The target is a glutamine amidotransferase from Actinomycetota.

Target sequence: MSDSPVVHRHEVEPDGAPPADGPRIAVLVSLNFPDLTEPVAELVRRFTRTALTTLHALGARYELVDTSADRLGDPAATAGYEGVLLLGGGDVDGELYGADGPVPNSYGVDRRADDHCIAAVRAVAAAKRPVLGICRGSQLVNIAFGGTLVPDLEDYRLHRGGPGQPLFLDEKVTVTEGSRLATLTGAGRLTVRSGHHQAVSAVGDGLVAVAHAEDGVIEAVEHQERWVVGVQWHPEDPDGSDHHRMRLFSGFLAACDR

Starting binder sequence: QRVDFAEIKAEFLERLGEILQEFLEESDSDDDSDDLEDIMLSFLELFYFLADGNEGMDPEELRAYMRFILRMFARALRRERRQRRQQ

The predicted pose of the binder on its target:
Amino acid sequence: MSDSPVVHRHEVEPDGAPPADGPRIAVLVSLNFPDLTEPVAELVRRFTRTALTTLHALGARYELVDTSADRLGDPAATAGYEGVLLLGGGDVDGELYGADGPVPNSYGVDRRADDHCIAAVRAVAAAKRPVLGICRGSQLVNIAFGGTLVPDLEDYRLHRGGPGQPLFLDEKVTVTEGSRLATLTGAGRLTVRSGHHQAVSAVGDGLVAVAHAEDGVIEAVEHQERWVVGVQWHPEDPDGSDHHRMRLFSGFLAACDR
Amino acid sequence: QRVDFAEIKAEFLERLGEILQEFLEESDSDDDSDDLEDIMLSFLELFYFLADGNEGMDPEELRAYMRFILRMFARALRRERRQRRQQ
């Protein structure tokens, strides 16, 4: 579409000199996934910039990998970083989790980006490096371990805004006692920024569900043996809790530190 | 295994104090940039979170987390000082 919005790297990268040292993080993001609209492009700008700014504030270095780019490198090269952060995007291709027929309300599907991210997660996890997946990133983590998604939540009212309402809303989630996630957040209950119509269904091999919404929808998964965490909400939403974002990101980065 | 979380917290606070004292001794008394305040605010809640002790965390993981946060804070302070001196 010639008049579709374009998100440029300079719109999302923080100003100033990057840290000289610190963990090197591959950040996988779909800046310009299919059917992008200007309101959604603005969310991509805000969320990506907040995530990258948070990494710099905590002393990490990043390599931004735009999975919407015309050419993608070797996803296995991602294992050369101290960890990987996967940000959001459009919907995951239903064939990757065995959906029967067309996926309702599907948008922004980019199979190349999906395949790249899944391969990167598998390579990074095999190298025993930390993985943090956010929103679509958490879904790709689950699929990388053989799990599935709910293709379209029957009732999304807790999980995103309806017509004429802001897309993102505050959602209450309960975090499983004793989980890594509970330790990272310091809380068994959280109010989080949410905007999703899909969710984890069958949890992938080696993963466990560690957060649930009030309607029972799975909101987070983590690996039982490795540092792999996926959260369905958006800690990188600047309208959310800075404290919770700092805790989650710093915990991830501490795991990445050699 | 019995773990003394009070000892872990005391070590954290001692090292934080050392970093702050060293920074203040090397800084001009009038050095109050907005960037310094941003660094302090960014780490402040993490310091409170760690100082109160997350006794649910594995003790060695907690120590590693504390060391990481202290190192990143010290590096952020040194980076800010270098940038101000170059102006």
């Amino acid at each position: 579409m010639s008049d579709s919005p374009v998100v440029h790297r300079h719109e999302v990268e923080p100003d100033g000199a990057p840290p000289a040292d610190g963990p090197r993080i591959a950040v996988l993001v779909s800046l310009n996934f299919p059917d992008l609209t200007e309101p959604v492009a603005e969310l991509v700008r805000r969320f990506t910039r907040t995530a990258l700014t948070t990494l710099h504030a905590l002393g990490a270095r990043y390599e931004l990998v735009d999975t919407s780019a015309d050419r993608l490198g070797d996803p296995a090269a991602t294992a050369g970083y101290e960890g990987v952060l996967l940000l959001g995007g459009g919907d995951v291709d239903g064939e990757l989790y065995g959906a029967d027929g067309p996926v309702p309300n599907s948008y922004g599907v980019d199979r190349r980006a999906d395949d790249h991210c899944i391969a990167a997660v598998r390579a990074v996890a095999a190298a025993k490096r930390p993985v943090l997946g956010i929103c679509r990133g958490s879904q790709l983590v689950n699929i990388a371990f053989g799990g599935t998604l709910v293709p379209d939540l029957e009732d999304y009212r807790l999980h995103r805004g309806g017509p004429g309402q802001p897309l993102f809303l505050d959602e209450k989630v309960t975090v499983t006692e004793g989980s890594r996630l509970a330790t990272l957040t310091g809380a068994g209950r959280l109010t989080v920024r949410s905007g999703h119509h899909q969710a984890v269904s069958a949890v992938g091999d080696g993963l466990v569900a560690v957060a649930h919404a009030e309607d029972g929808v799975i909101e987070a998964v983590e690996h039982q043996e490795r540092w792999v965490v996926g959260v369905q909400w958006h800690p990188e939403d600047p309208d959310g809790s800075d404290h919770h974002r700092m805790r989650l990101f710093s915990g991830f980065l501490a795991a990445c530190d050699r | 295994q019995r773990v003394d979380f009070a000892e872990i917290k005391a070590e954290f606070l001692e090292r934080l104090g050392e970093i702050l004292q060293e920074f203040l001794e090397e800084s001009d008394s009038d050095d109050d940039s907005d960037d310094l305040e941003d660094i302090m605010l960014s780490f402040l809640e993490l310091f409170y979170f760690l100082a109160d002790g997350n006794e649910g965390m594995d003790p060695e993981e907690l120590r590693a987390y504390m060391r990481f946060i202290l190192r990143m804070f010290a590096r952020a302070l040194r980076r800010e000082r270098r940038q101000r001196r170059q102006q």

Every structure and outcome here is a computational prediction, and none comes from an assay.

Assume E45K and R75K are introduced. The binder's Glu45 lies against the target's His243 and pairs with its Arg247, while Arg75 forms a salt bridge with the target's Asp21. Is binding predicted to drop? Yes, steeply, and the starting design remains the reference, the best so far. The variant cannot be placed reliably on the target. Lys45 may repel Arg247, though either replacement could be responsible.

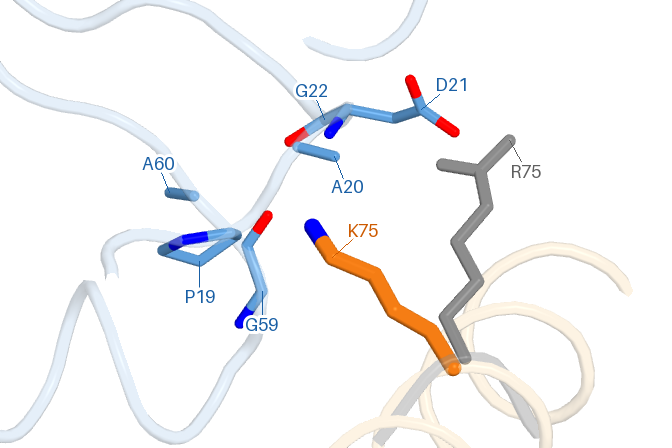
R75K overlaid on the earlier pose near the target's Asp21, with the old side chain gray, the new one orange and target residues blue. Here and below, any dashes link polar atoms that lie close in one sampled model; the text follows the consensus of the predictions, so the two can differ.

Suppose M57Q is introduced, where the binder's loop residue Met57 rests on the target's Thr183. What happens to binding? It is predicted to weaken greatly, and no convincing complex emerges. Glutamine is similar in length but polar, so a nonpolar side chain may be needed to hold this loop in place.

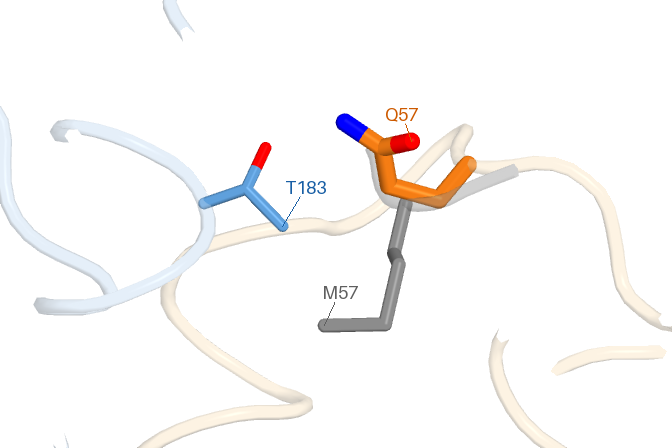
M57Q overlaid on the earlier pose, beside the target's Thr183.

Can you tell me whether L50I improves affinity? Leu50, in the binder's second helix, has no consistent contact with the target. Yes, predicted affinity improves, and this variant becomes the reference. Ile50 makes no lasting contact either, and the binder's Phe49 loses touch with the target's Gly186, so the contacts do not explain the gain.

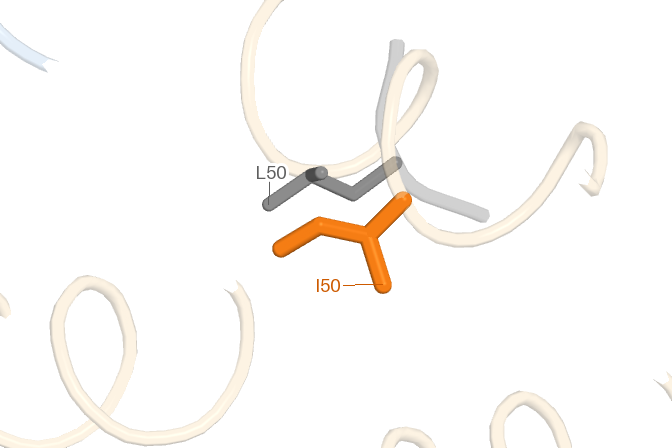
L50I, with no target residue close enough to draw.

Would we regret ordering E61Q with M72Q? In the binder's third helix, Glu61 pairs with the target's Arg180, and Met72 leans on the target's Leu58 and Gly59. Probably, as predicted binding gets much worse. The position of the binder becomes uncertain. One replacement removes a charge and the other puts a polar amide against a leucine, and either could be costly.

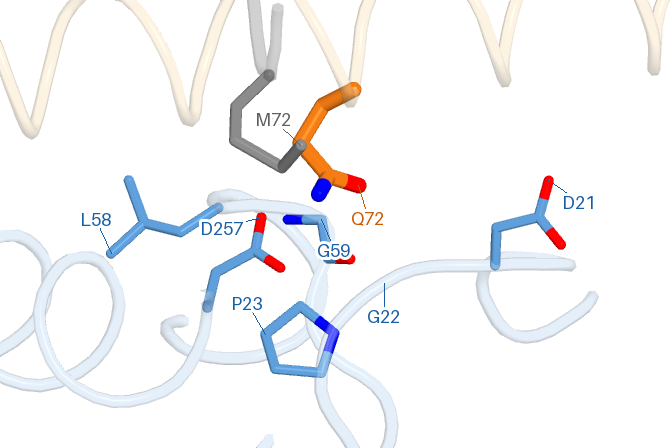
M72Q near the target's Leu58 and Gly59.

Assume Y65R is introduced. The binder's Tyr65 hydrogen-bonds to the target's Ser250 and lies across that residue and Ala254. Is binding predicted to drop? Yes, sharply, with no dependable bound arrangement. Arginine can donate hydrogen bonds, but this flexible, charged chain is probably a poor substitute for a ring covering small residues on a helix.

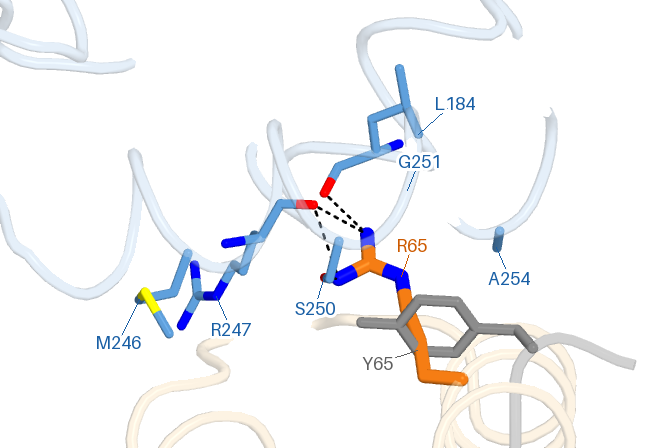
Y65R near the target's Arg247, Ser250 and Ala254.

Suppose we introduce R71H and R75K. The binder's Arg71 and Arg75 form salt bridges with the target's Asp257 and Asp21, respectively. What happens to binding? It would probably weaken a great deal, and the variant finds no settled position. Histidine is shorter and mostly neutral, and lysine offers fewer hydrogen bonds than arginine, so both pairings may suffer.

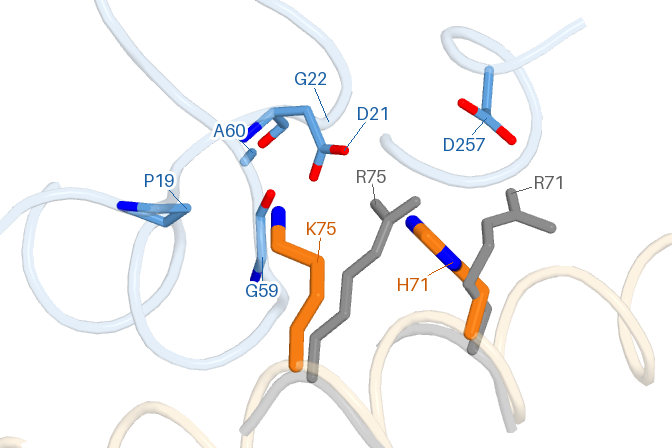
R71H and R75K overlaid on the earlier pose, near the target's Asp21 and Asp257.

Do I69V and R79F together improve affinity? The binder's Ile69 only grazes the target's Ser250, while Arg79 rests on the target's Pro19 and hydrogen-bonds to the backbone of its His56. No, predicted affinity drops heavily, and no trustworthy complex forms. Phenylalanine cannot supply that hydrogen bond, although the smaller valine may also matter.

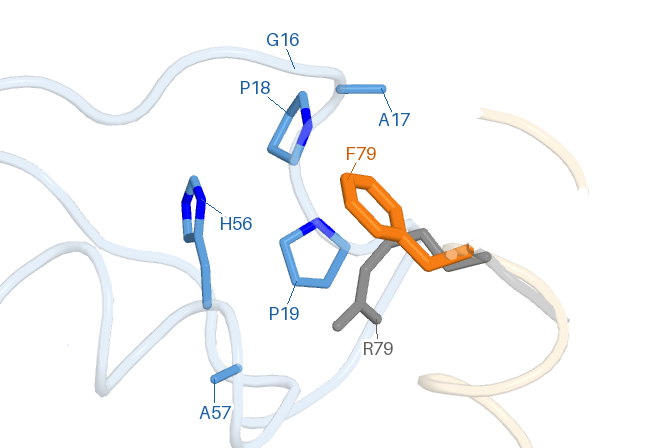
R79F overlaid on the earlier pose, near the target's Pro19 and His56.

Is F49W with E61D an order we would regret? The binder's Phe49 lies along the target's Arg247, and Glu61 pairs with the target's Arg180. Probably, since binding is predicted to be far worse. The bound arrangement is unresolved. Tryptophan may be too bulky, or aspartate too short to reach its partner.

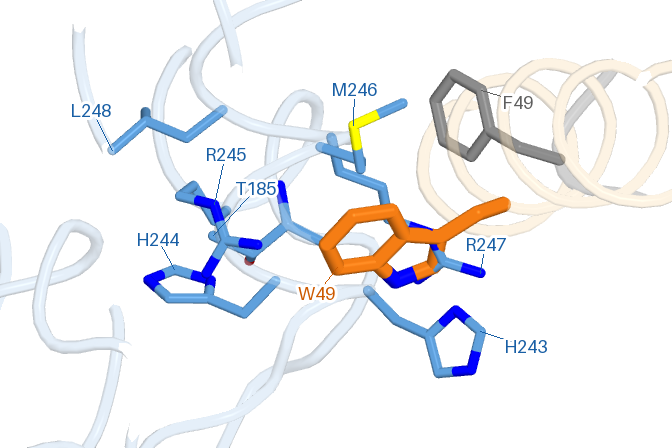
F49W overlaid on the earlier pose, near the target's Thr185 and Arg247.

Assume F43L and E45D are introduced. The binder's Phe43 touches the target's Leu58, and Glu45 meets the target's His243 and Arg247. Is binding predicted to drop? Yes, by a wide margin, leaving no reliable placement. Both replacements keep their chemical class but shrink, which suggests that reach matters for at least one.

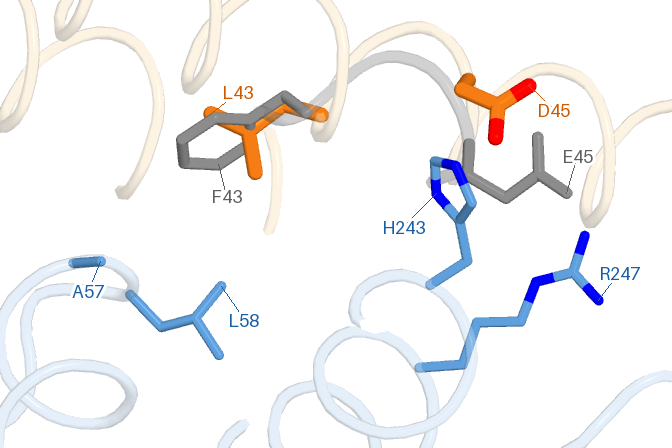
F43L and E45D overlaid on the earlier pose, near the target's Leu58, His243 and Arg247.

Suppose E45K is combined with E61D. These binder glutamates pair with the target's Arg247 and Arg180, respectively. What happens to binding? It is expected to weaken severely, with no credible complex. Reversing one charge and shortening the other side chain could disrupt both salt bridges, but neither replacement has been tried alone.

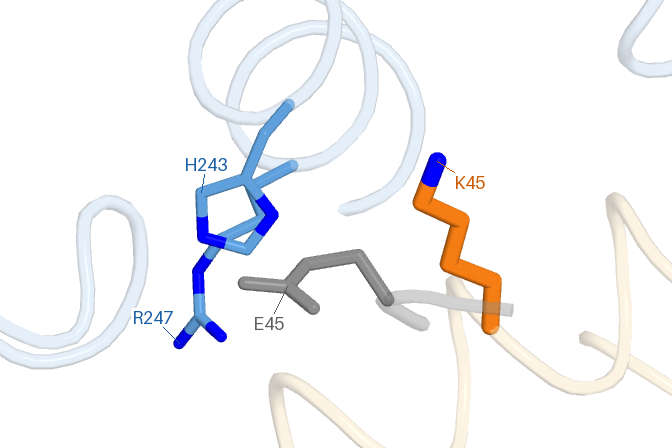
E45K near the target's His243 and Arg247.

Can you say whether E61L with R71Q improves affinity? The binder's Glu61 and Arg71 form salt bridges with the target's Arg180 and Asp257. No, predicted affinity falls a long way. The binder sits differently, with Leu61 brushing the target's Leu58 and Gly59 and Gln71 holding no contact. Losing both charges may remove what keeps this helix aligned.

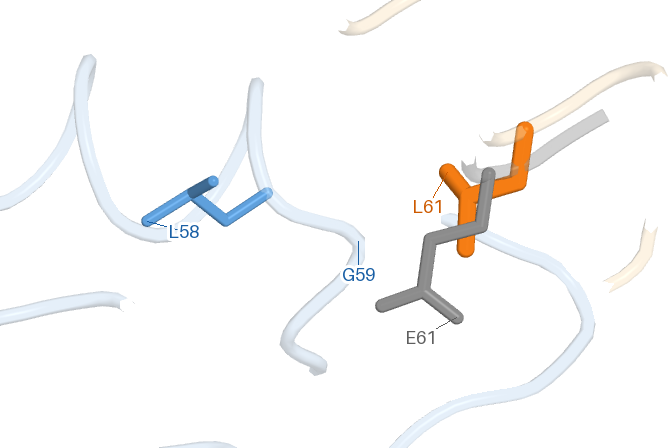
E61L near the target's Leu58 and Gly59, with the old binder overlaid on the new pose.

Would we regret ordering Q86R? Gln86, near the binder's C-terminus, has no regular partner on the target. Not really, as predicted binding is about the same, and the reference stays. Arg86 also finds no partner, which likely explains the indifference. Elsewhere, the binder's Glu45 gains a hydrogen bond to the target's His243, and Tyr65 loses contact with the target's Ala254.

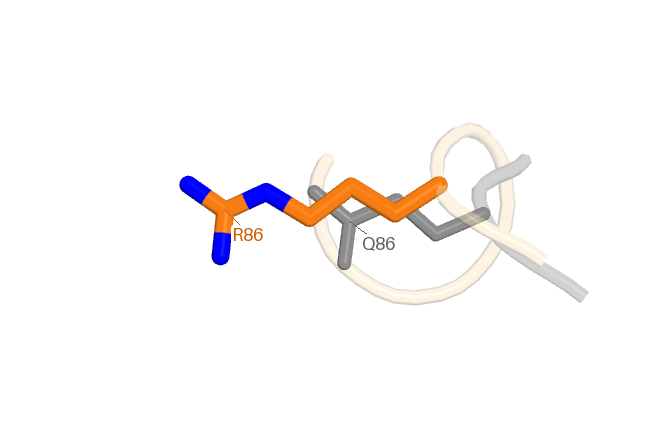
Q86R, with no target residue close enough to draw.

Assume G53T and M72A are introduced. The binder's Gly53, in the second helix, makes no sustained target contact, while Met72 covers the target's Leu58 and Gly59. Is binding predicted to drop? No, it is predicted to rise, and both replacements enter the reference. Thr53 stays off the target, Ala72 keeps only the Leu58 contact, and Tyr65 leaves the target's Ala254. Alanine may let the helix sit closer, or replacing glycine may stiffen the binder, but the credit cannot be divided.

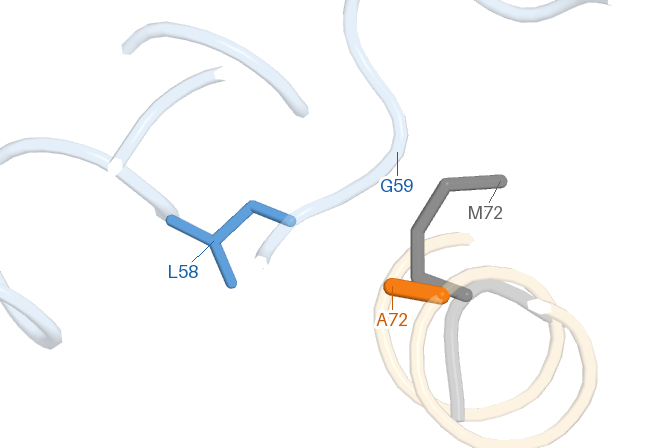
M72A beside the target's Leu58 and Gly59.

Suppose S42Y and A72Y are introduced. The binder's Ser42 skims the target's Met246, and Ala72 sits against the target's Leu58. What happens to binding? It would likely weaken drastically, and the binder has no clear resting place. Two small side chains become large rings, and crowding at either site could push the proteins apart.

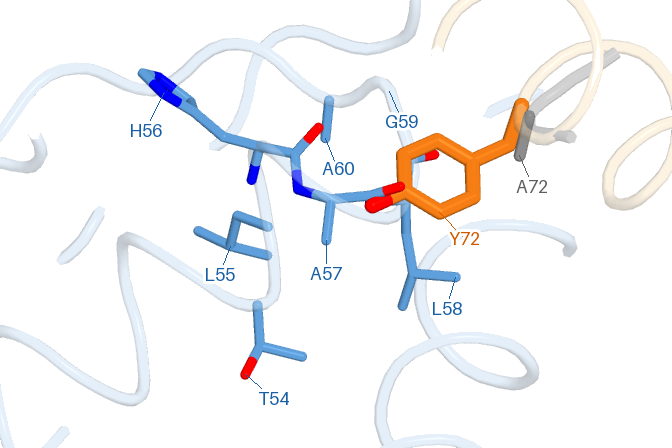
A72Y overlaid on the earlier pose, near the target's Leu58 and Gly59.

Do F49Y and I69L improve affinity? The binder's Phe49 rests on the target's Arg247, and Ile69 lightly touches the target's Ser250. Yes, predicted affinity improves, and the reference takes on both. Tyr49 keeps Arg247 and adds contact with the target's Thr185, including a hydrogen bond to its backbone, while Leu69 still just brushes Ser250. The binder's Ile50 now meets the target's Leu184, and Asn54 touches and hydrogen-bonds to the target's Thr183. In exchange, the binder's Glu61, Tyr65 and Phe68 lose the target's Arg180, Gly251 and Pro23, respectively. The new hydroxyl plausibly anchors this edge, though Leu69 may contribute.

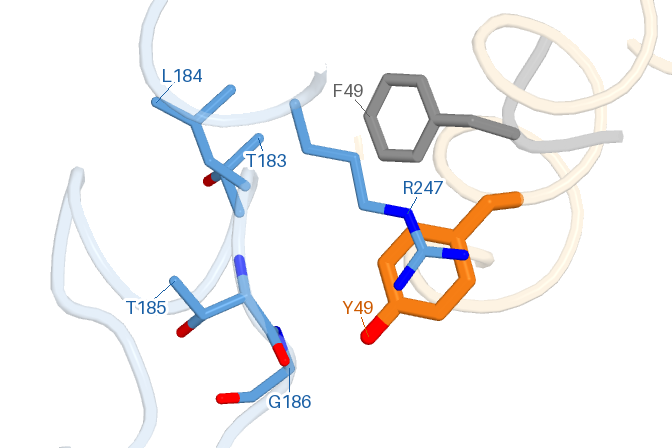
F49Y near the target's Thr185 and Arg247.

Is R75S something we would regret ordering? The binder's Arg75 now bridges the target's Asp21 and Asp257 and lies against its Gly22 and Gly59. Probably, because predicted binding gets worse. Ser75 only grazes the target's Pro19 and Gly59. The binder's Phe68 regains the target's Pro23, but Arg78 loses its salt bridge to Asp21, and Arg71 and Arg79 lose hydrogen bonds to the target's backbone at Asp257 and Asp15. Arg75 appears to organize this whole charged cluster.

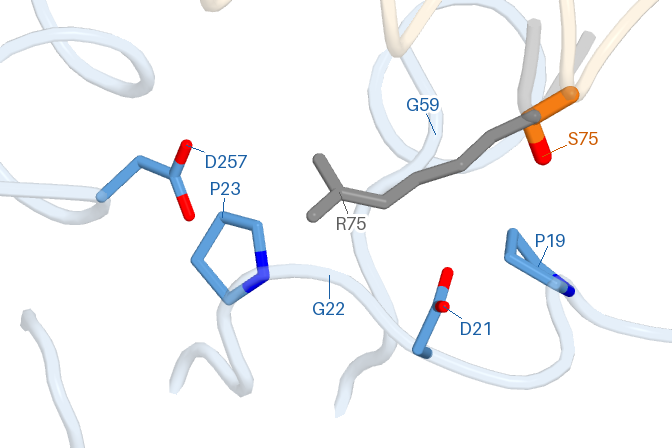
R75S near the target's Pro19, Asp21, Gly59 and Asp257.

Assume R71K and Q83E are introduced. The binder's Arg71 holds the target's Asp257 by a salt bridge and a backbone hydrogen bond, while Gln83 skims the target's Asp15 and Gly16. Is binding predicted to drop? Yes, and the reference stands. Lys71 keeps the salt bridge but not the hydrogen bond, Glu83 brushes the same residues plus Ala17, and Tyr49 no longer rests on the target's Thr185. The lost bond may be the cost, or the new negative charge near Asp15.

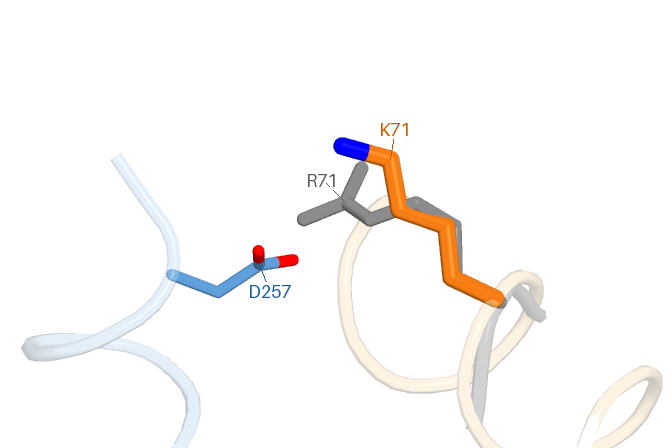
R71K beside the target's Asp257.

The best design overall carries F49Y, L50I, G53T, I69L and M72A. It is predicted to bind far better than the starting design, with a confidently modelled interface.

Final binder sequence: QRVDFAEIKAEFLERLGEILQEFLEESDSDDDSDDLEDIMLSFLELFYYIADTNEGMDPEELRAYMRFLLRAFARALRRERRQRRQQ

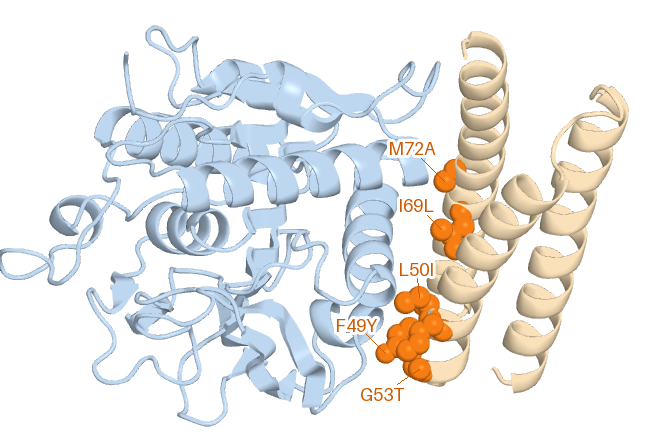
The final complex, with the target pale blue, the binder pale orange and side chains that differ from the start as orange spheres.

So what does this target want? The predictions favor a largely nonpolar core, with the binder's Phe43 and Ala72 against the target's Leu58, Leu46 against Met246 and Arg247, and Ile50 against Leu184. The binder's Tyr65 and Phe68 lay rings on the target helix around Ser250, with Tyr65 adding a hydrogen bond. At one edge, the binder's Tyr49 and Asn54 hydrogen-bond to the target's backbone at Thr185 and Thr183. At the other, arginines at binder positions 71, 75, 78, 79 and 82 engage the target's Asp21, Asp257 and nearby backbone.

The clearest things to avoid, each tried alone, are serine at binder position 75, arginine at 65 and glutamine at 57, even though Met57 has no steady target contact in the final model. Paired replacements argue more tentatively against bulky or polar residues at 72, tryptophan at 49, and giving up arginine at 71 or 79. Variants altering Glu45 or Glu61 also fare poorly, but neither residue is tested alone or keeps its salt bridge in the final model, so the predictions favor keeping them only as a precaution.